# Editing an antibody against the inhibitor I9 domain of subtilisin-like protease 9

The target was the inhibitor I9 domain of subtilisin-like protease 9 from the fungus Arthroderma otae. Its site combined a helical face, rich in charged side chains, with neighbouring loops.

Target sequence: SYIVVMKGAVTEAEFKDHQVWASRIHRRSKRDGAADGLDGLKTTFDFQGFKAYCGTFDKESIERITRSSDVDYVEADRVVKM

Starting antibody Fv: VH: QVQLLESGAELARPGASVKLSCKASGYTLSDYNMQWVRQRPGQGLEWIGAIDRGGGGTRYSQKFKGKATLTADTSSSTASMQLSSLASEDSAVYYCAREDTAGLYWGQGTSVTVSS VL: DIQMTQSPSSLSASLGGKVTITCKANQDIDGVLAWYQHKPGKGPRLLIYYADLPKSGISSRFSGSGSGRDYSFSISNLEPEDAATYYCLQDYDGILTFGGGTKLEIK

Co-folded model of the target and the binder:
């Protein structure tokens, strides 16, 4: 599981578009069998300019998400209770 | 809010060079790829090239190699395109566009007219 | 390079109607295709990305579909402000290729 943190200048609309895109990436991986048992995007956080989400993604999907220009950084989340 | 402010209209003679600028505000210029596109009168959109984020270099359409040179200056938040050896077929509107997850956010365009 | 064939090049339609525009790629582009609206004097505006995802803030009257090589874009309940030229754009391989454009007139 992972926490994906967005860059500080990312707007509410851009954050929403990114979430929709990330969910589509996951659904394609699941359809192709690469994401069995994974849920994709699960919980979002949006606190006074801090924008992030957590979820379970397969390796290829999280690599694509990490390369998105809207993403600041990604860290492995040892607790998936967000 | 994100804005791309492109430089003003240019009138040039054949053989000259021009440098078009695109000033970004509302975000850090180097965080995103910057694309350049043109549209000749009565024609569709043509991709020229891109400056990749994070100092990742430049990419050019084969048609525009040797014609266009793309640069970026982070301190002034300005991306630039130099067009060299101008000919009448280079008369067009030139756009800069920032690439994010969803797609391109475009500037308003800069008109370049090459007259003999 | 990937080539995009967009049809039709122009069309005319009535207020409140529906139009459909197509783009066909010469190879599979895995849905990495967007639709832009372009009006004179302005930069193009993104409507649909990744084949069928609406950009935030865009009217639900715009829609997209398709996969592989074949993609479609539709506008329902046409309004006067929909008069524009529409382009598809693929970015599957990092080399951007636009369709030829479709000029839409509203009668």
């Amino acid at each position: 599981s992972y926490i994906v943190v967005m860059k500080g200048a990312v707007t509410e609309a851009e954050f929403k578009d990114h979430q929709v895109w990330a969910s589509r990436i996951h659904r394609r991986s699941k359809r192709d069998g690469a994401a069995d048992g994974l849920d994709g995007l699960k919980t979002t956080f949006d606190f006074q300019g801090f924008k992030a989400y957590c979820g379970t993604f397969d390796k290829e999907s999280i690599e694509r998400i990490t390369r998105s220009s809207d993403v600041d950084y990604v860290e492995a989340d040892r607790v998936v209770k967000m | 809010q994100v804005q791309l402010l492109e430089s003003g209209a240019e009138l040039a003679r054949p053989g000259a060079s021009v440098k078009l600028s695109c000033k970004a505000s509302g975000y850090t210029l180097s965080d995103y790829n910057m694309q350049w596109v043109r549209q000749r009168p009565g024609q569709g959109l043509e991709w020229i090239g891109a400056i990749d984020r994070g100092g990742g270099g430049t990419r050019y359409s084969q048609k525009f190699k040797g014609k266009a040179t793309l640069t970026a200056d982070t301190s002034s938040s300005t991306a630039s395109m130099q067009l060299s050896s101008l000919a009448s077929e280079d008369s067009a509107v030139y756009y800069c566009a920032r690439e994010d997850t969803a797609g391109l956010y475009w500037g308003q365009g800069t008109s370049v007219t090459v007259s003999s | 390079d990937i080539q995009m064939t967009q049809s039709p090049s122009s069309l005319s339609a009535s207020l409140g109607g529906k139009v459909t525009i197509t783009c066909k790629a010469n190879q599979d582009i895995d849905g990495v295709l967007a639709w832009y609206q372009h009006k004179p004097g302005k930069g193009p505006r993104l409507l649909i990305y990744y084949a069928d995802l609406p950009k935030s803030g865009i009217s639900s009257r715009f829609s997209g579909s398709g996969s592989g090589r074949d993609y479609s874009f539709s506008i329902s309940n046409l309004e006067p402000e929909d008069a524009a030229t529409y382009y598809c754009l693929q970015d599957y391989d990092g080399i951007l290729t636009f369709g030829g454009g479709t000029k839409l007139e509203i009668k």

Residues are numbered sequentially along each chain, and the binder's are labelled heavy or light. Every structure and binding outcome described here was computed, and none was measured.

## The helical face around target Asp17

With heavy alanine 102 changed to valine, the binder was predicted to hold the target more firmly than the starting design did. This CDR-H3 alanine had only grazed target Asp17, whereas valine packed against it. The branched side chain probably filled spare room, although light Lys55 lost its own packing there. The variant became the running best.

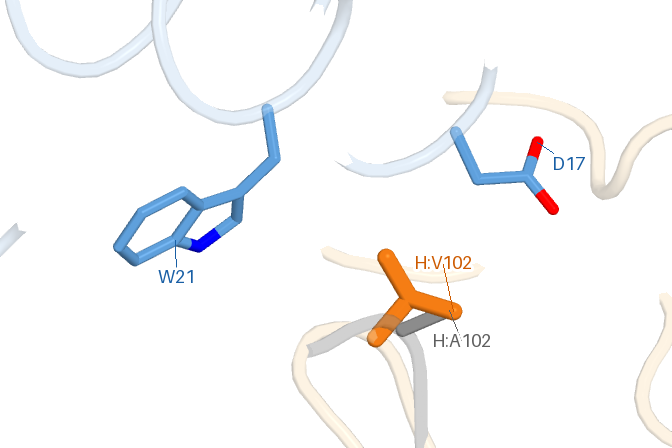
Heavy alanine 102 to valine beside target Asp17 and Trp21, with the old side chain gray, the new one orange and target residues blue. Each close-up shows one of several predicted models, with close polar atoms joined by dashes; the text goes by what most predictions agree on, which may be fewer bonds.

When the binder was given light tyrosine 49 to lysine, it was expected to bind far worse than the running best. This framework tyrosine had rested on target Asp17 and hydrogen-bonded to its backbone. Lysine might seem a natural partner for an aspartate, but the variant could not be placed reliably on the target. A flexible, charged chain may have been a poor substitute for the ring, and tyrosine stayed.

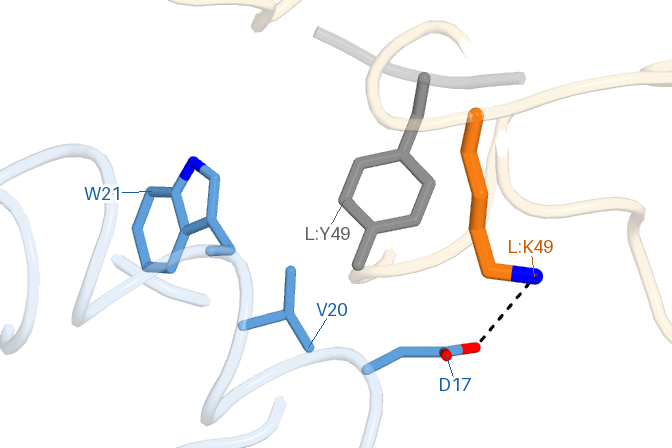
Light tyrosine 49 to lysine, with target Asp17, Val20 and Trp21.

The edit of light leucine 53 to tyrosine was classified by the prediction as strongly affinity-reducing. In CDR-L2, leucine had lain against target Val20 and Arg24. No dependable arrangement emerged for the variant, so crowding by the larger ring was only a possible explanation. Leucine was retained.

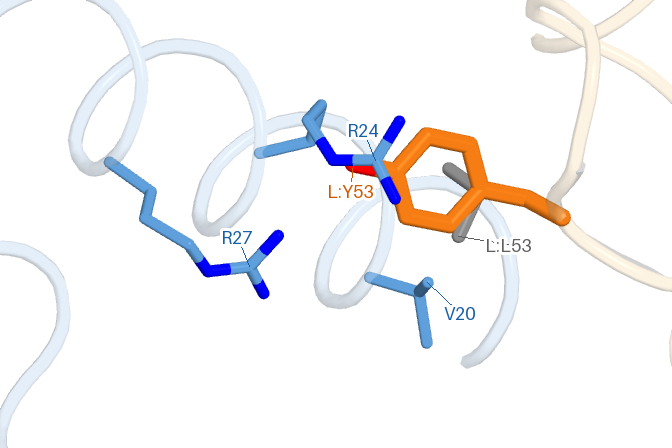
Light leucine 53 to tyrosine, overlaid on the earlier design's pose, with target Val20, Arg24 and Arg27.

## Target Arg24, Arg28 and their surroundings

A variant combining heavy aspartate 31 to isoleucine, light aspartate 30 to arginine and light tyrosine 50 to leucine was predicted to bind much less avidly than the running best. In CDR-H1, isoleucine preserved the contacts with target Lys7. In CDR-L1, arginine replaced a salt bridge to target Arg28 with a like-charge encounter, though it paired with target Asp32. In CDR-L2, leucine contacted target Trp21 and Arg24 but lost tyrosine's contacts with Ile25 and Arg28.

Elsewhere, heavy Tyr32 and Arg53 lost hydrogen bonds to the target. Repulsion plausibly contributed, but no single edit could be blamed, and all were dropped.

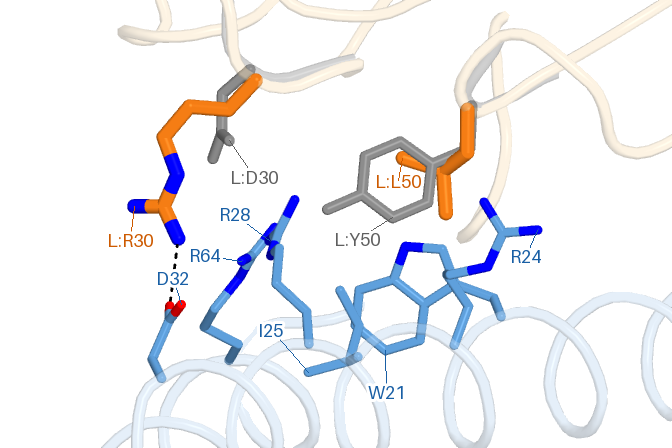
Light tyrosine 50 to leucine and light aspartate 30 to arginine, with target Trp21, Arg24, Ile25, Arg28 and Asp32.

With light tyrosine 50 changed to asparagine, the modelled binder held the target less firmly. Tyrosine had spanned target Arg24, Ile25 and Arg28 and hydrogen-bonded to Arg28, while asparagine offered only a backbone hydrogen bond to Arg24. Losing that surface with little in return probably explained the decline, and the edit was discarded.

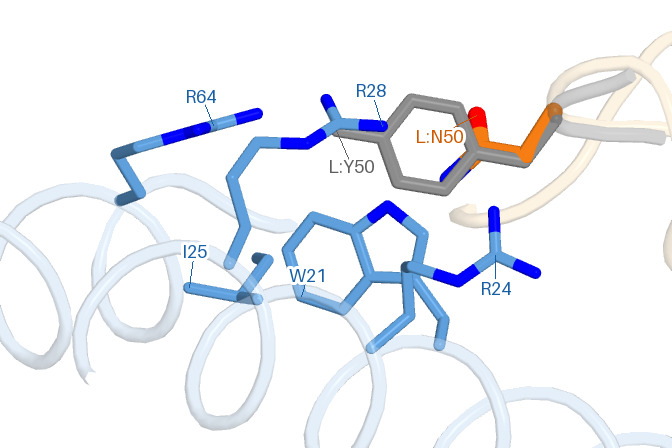
Light tyrosine 50 to asparagine, with target Trp21, Arg24, Ile25 and Arg28.

Given light aspartate 30 to serine, light tyrosine 50 to isoleucine and light serine 56 to glycine, the binder was expected to bind far worse. These edits removed side chains that had made polar bonds to target Arg28 and Asp17. The resulting complex was too uncertain to show which loss mattered, and none of the edits was kept.

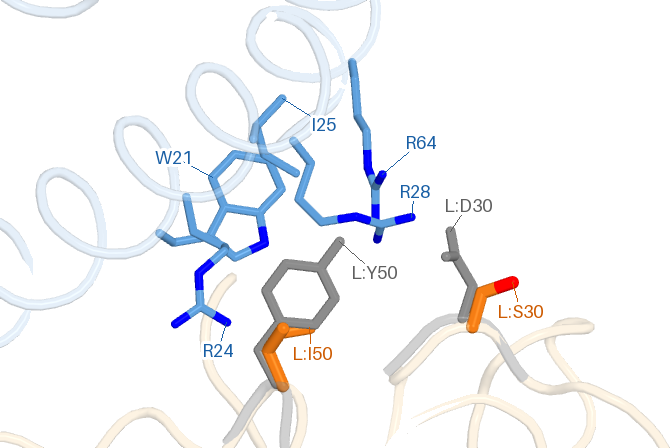
Light tyrosine 50 to isoleucine and light aspartate 30 to serine, overlaid on the earlier design's pose, with target Arg24, Ile25 and Arg28.

Light leucine 53 to phenylalanine brought a large reduction in predicted affinity and was rejected. Like tyrosine at this position, it left the binder without a trustworthy placement. Since phenylalanine lacks the hydroxyl, the aromatic ring itself seemed ill suited to leucine's place against target Val20 and Arg24.

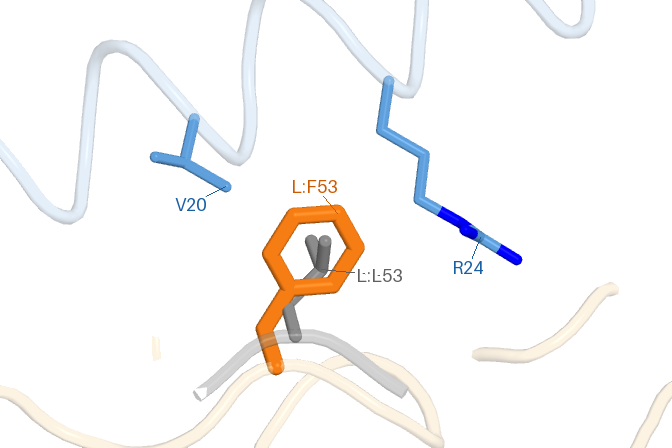
Light leucine 53 to phenylalanine, with target Val20 and Arg24.

## The loop around target Asp70

The variant carrying heavy threonine 101 to lysine, light aspartate 30 to tryptophan and light tyrosine 49 to phenylalanine was computed to bind much less avidly than the running best. In CDR-H3, threonine had hydrogen-bonded to target His18, Ser68 and Asp70 while touching Trp21. A long lysine was unlikely to reproduce that compact network, but the light edits also removed a charge and a hydroxyl. No reliable complex emerged, the causes could not be separated, and the variant was set aside.

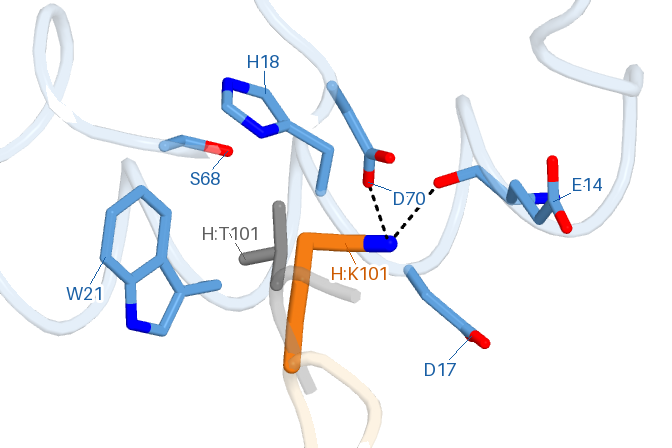
Heavy threonine 101 to lysine, with target His18, Trp21, Ser68 and Asp70.

With heavy tyrosine 32 changed to leucine, the binder was predicted to hold the target less firmly. This CDR-H1 tyrosine had covered target Ser69 and Asp70 and hydrogen-bonded to the latter. Leucine, shorter and without a hydroxyl, made no lasting contact. New packing by heavy Tyr27 and Val102 apparently did not compensate, so tyrosine remained.

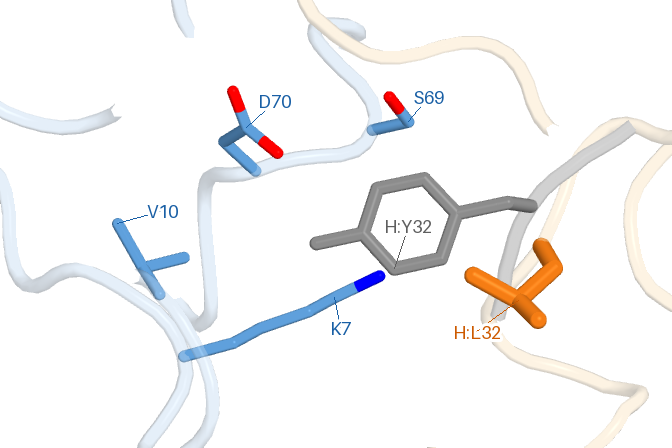
Heavy tyrosine 32 to leucine, with target Lys7, Val10, Ser69 and Asp70.

## The edges of the site

Given light serine 56 to tyrosine, the binder was expected to bind better. This CDR-L2 serine had hydrogen-bonded to target Asp17 through both backbone and side chain. Tyrosine kept the backbone bond and lay against target Ala13 and Lys16, suggesting that the added packing outweighed the lost bond. This variant became the running best.

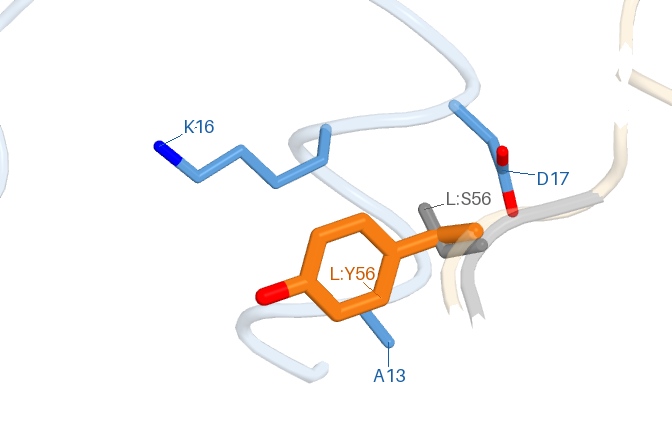
Light serine 56 to tyrosine, with target Ala13, Lys16 and Asp17.

The prediction classified heavy arginine 53 to tyrosine as roughly affinity-neutral. In CDR-H2, either residue touched target Ser69 and hydrogen-bonded to the backbone of target Arg67, which probably explained the tie. Removing a positive charge near target Lys7 brought no evident benefit, and arginine stayed.

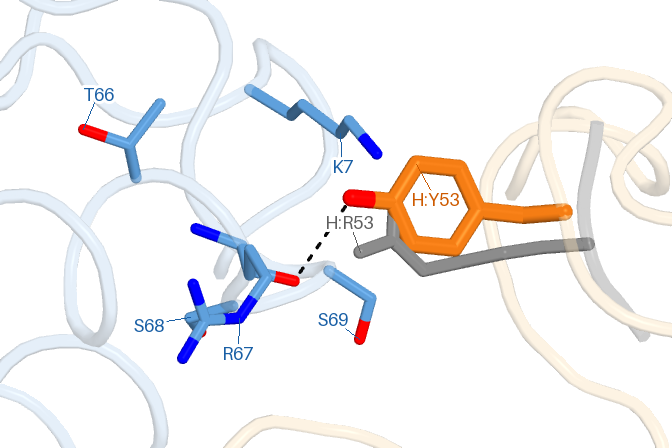
Heavy arginine 53 to tyrosine, with target Lys7, Arg67 and Ser69.

The light aspartate 30 to tryptophan variant was predicted to bind less avidly than the running best. The backbone hydrogen bond to target Arg28 survived, but the salt bridge disappeared. Bulk seemed no substitute for negative charge here, and the edit was dropped.

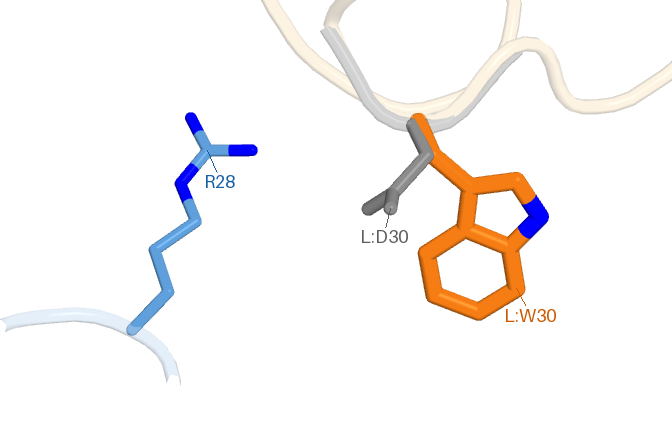
Light aspartate 30 to tryptophan, with target Arg28.

## The acidic and basic patches

With heavy aspartate 100 to asparagine, light tyrosine 50 to threonine and light aspartate 93 to asparagine, the modelled binder held the target more firmly. In CDR-H3, heavy Asp100 had sat near the like charges of target Glu14 and Asp70, whereas neutral asparagine packed against Asp70 and hydrogen-bonded to it. Light Thr50 gave up tyrosine's contacts and only brushed target Trp21 and Arg24. Light position 93, in CDR-L3, made no persistent contact before or after.

Relief of repulsion was a plausible explanation, although no variant isolated it. All three edits entered the running best.

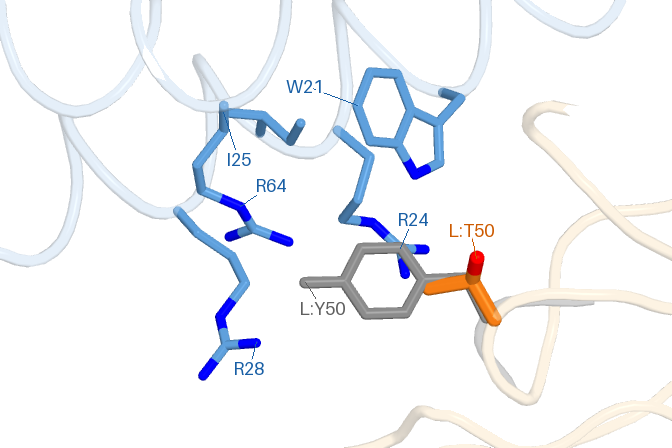
Light tyrosine 50 to threonine, with target Trp21, Arg24, Ile25 and Arg28.

Given light aspartate 30 to glutamate, the binder was expected to bind about as well as before. The salt bridge to target Arg28 gave way to a backbone hydrogen bond. Set beside the tryptophan result, this suggested that a nearby negative charge mattered more than one exact pairing. Aspartate was kept.

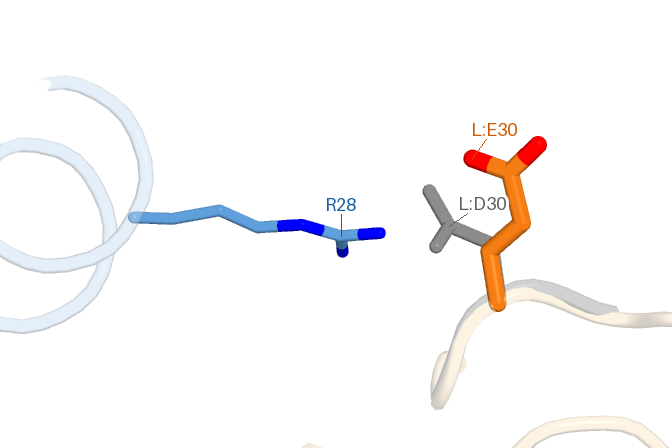
Light aspartate 30 to glutamate, with target Arg28.

Heavy glutamate 99 to histidine was essentially neutral for predicted affinity. Both residues merely skimmed target Ser69, so this CDR-H3 side chain probably contributed little. The running best was unchanged.

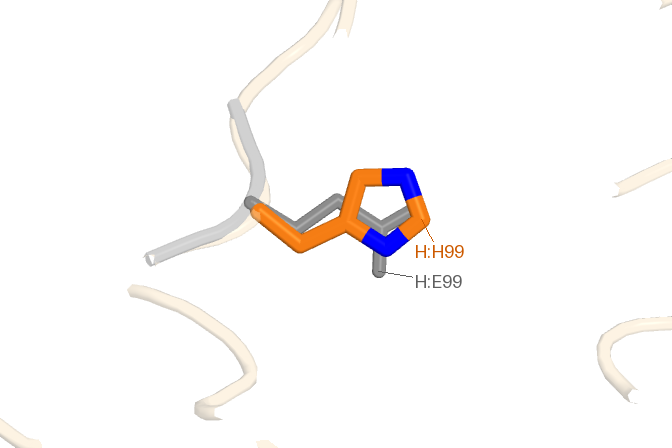
Heavy glutamate 99 to histidine, with no target residue near enough to be drawn.

The light tyrosine 49 to alanine variant was computed to bind less avidly than the running best. Alanine lost the packing and hydrogen bond at target Asp17 and scarcely reached target Arg24, while light Lys55 also stopped packing against Asp17. New contacts from light Thr50 and Leu53 apparently could not replace the ring's contribution, and tyrosine stayed.

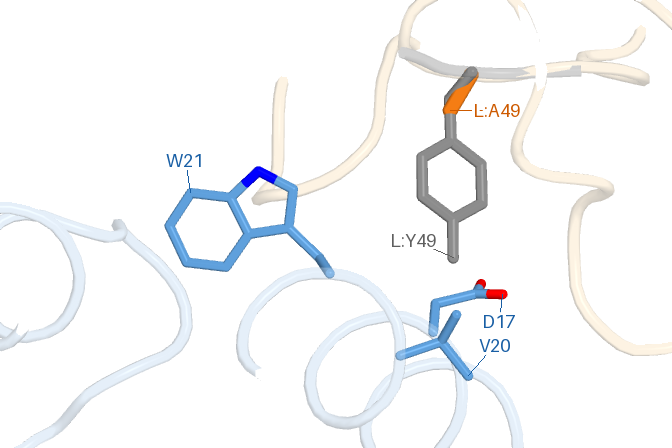
Light tyrosine 49 to alanine, with target Asp17, Val20 and Trp21.

## The whole interface

The best design overall carried heavy aspartate 100 to asparagine and alanine 102 to valine, together with light tyrosine 50 to threonine, serine 56 to tyrosine and aspartate 93 to asparagine. It was predicted to bind far better than the starting design, and its interface was modelled with confidence.

Final sequence: VH: QVQLLESGAELARPGASVKLSCKASGYTLSDYNMQWVRQRPGQGLEWIGAIDRGGGGTRYSQKFKGKATLTADTSSSTASMQLSSLASEDSAVYYCARENTVGLYWGQGTSVTVSS VL: DIQMTQSPSSLSASLGGKVTITCKANQDIDGVLAWYQHKPGKGPRLLIYTADLPKYGISSRFSGSGSGRDYSFSISNLEPEDAATYYCLQDYNGILTFGGGTKLEIK

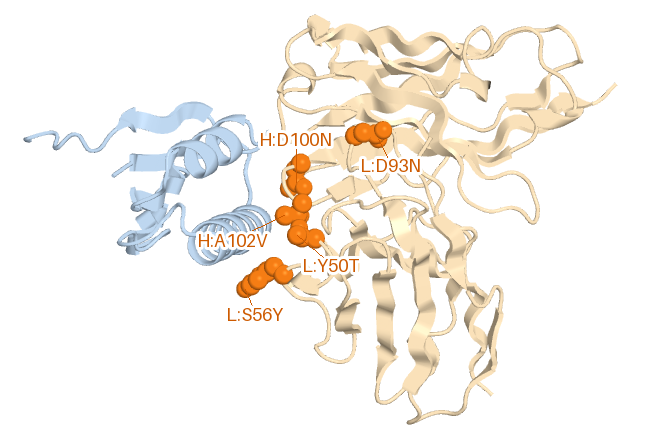
The whole final complex, with the target pale blue, the binder pale orange and side chains that differ from the start as orange spheres.

On the heavy chain, the predictions favored neutral hydrogen-bonding side chains around target Asp70: Tyr32, Asn100 and Thr101, the latter two tested only alongside other edits. Heavy Asp31 contacted target Lys7, heavy Arg98 paired with target Glu14, and heavy positions 53 and 99 tolerated the replacements tried.

Along the helix, the predictions favored close packing around target Asp17 from branched heavy Val102 and aromatic light Tyr49 and Tyr56, with light Lys55 supplying a salt bridge. Aliphatic light Leu53 suited target Val20, and an acid at light position 30 complemented target Arg28, much as light Asp52 did target Arg24. The changes to avoid, by these predictions, were aromatic rings at light position 53, loss of the acid at light position 30, and removal of light Tyr49 or heavy Tyr32.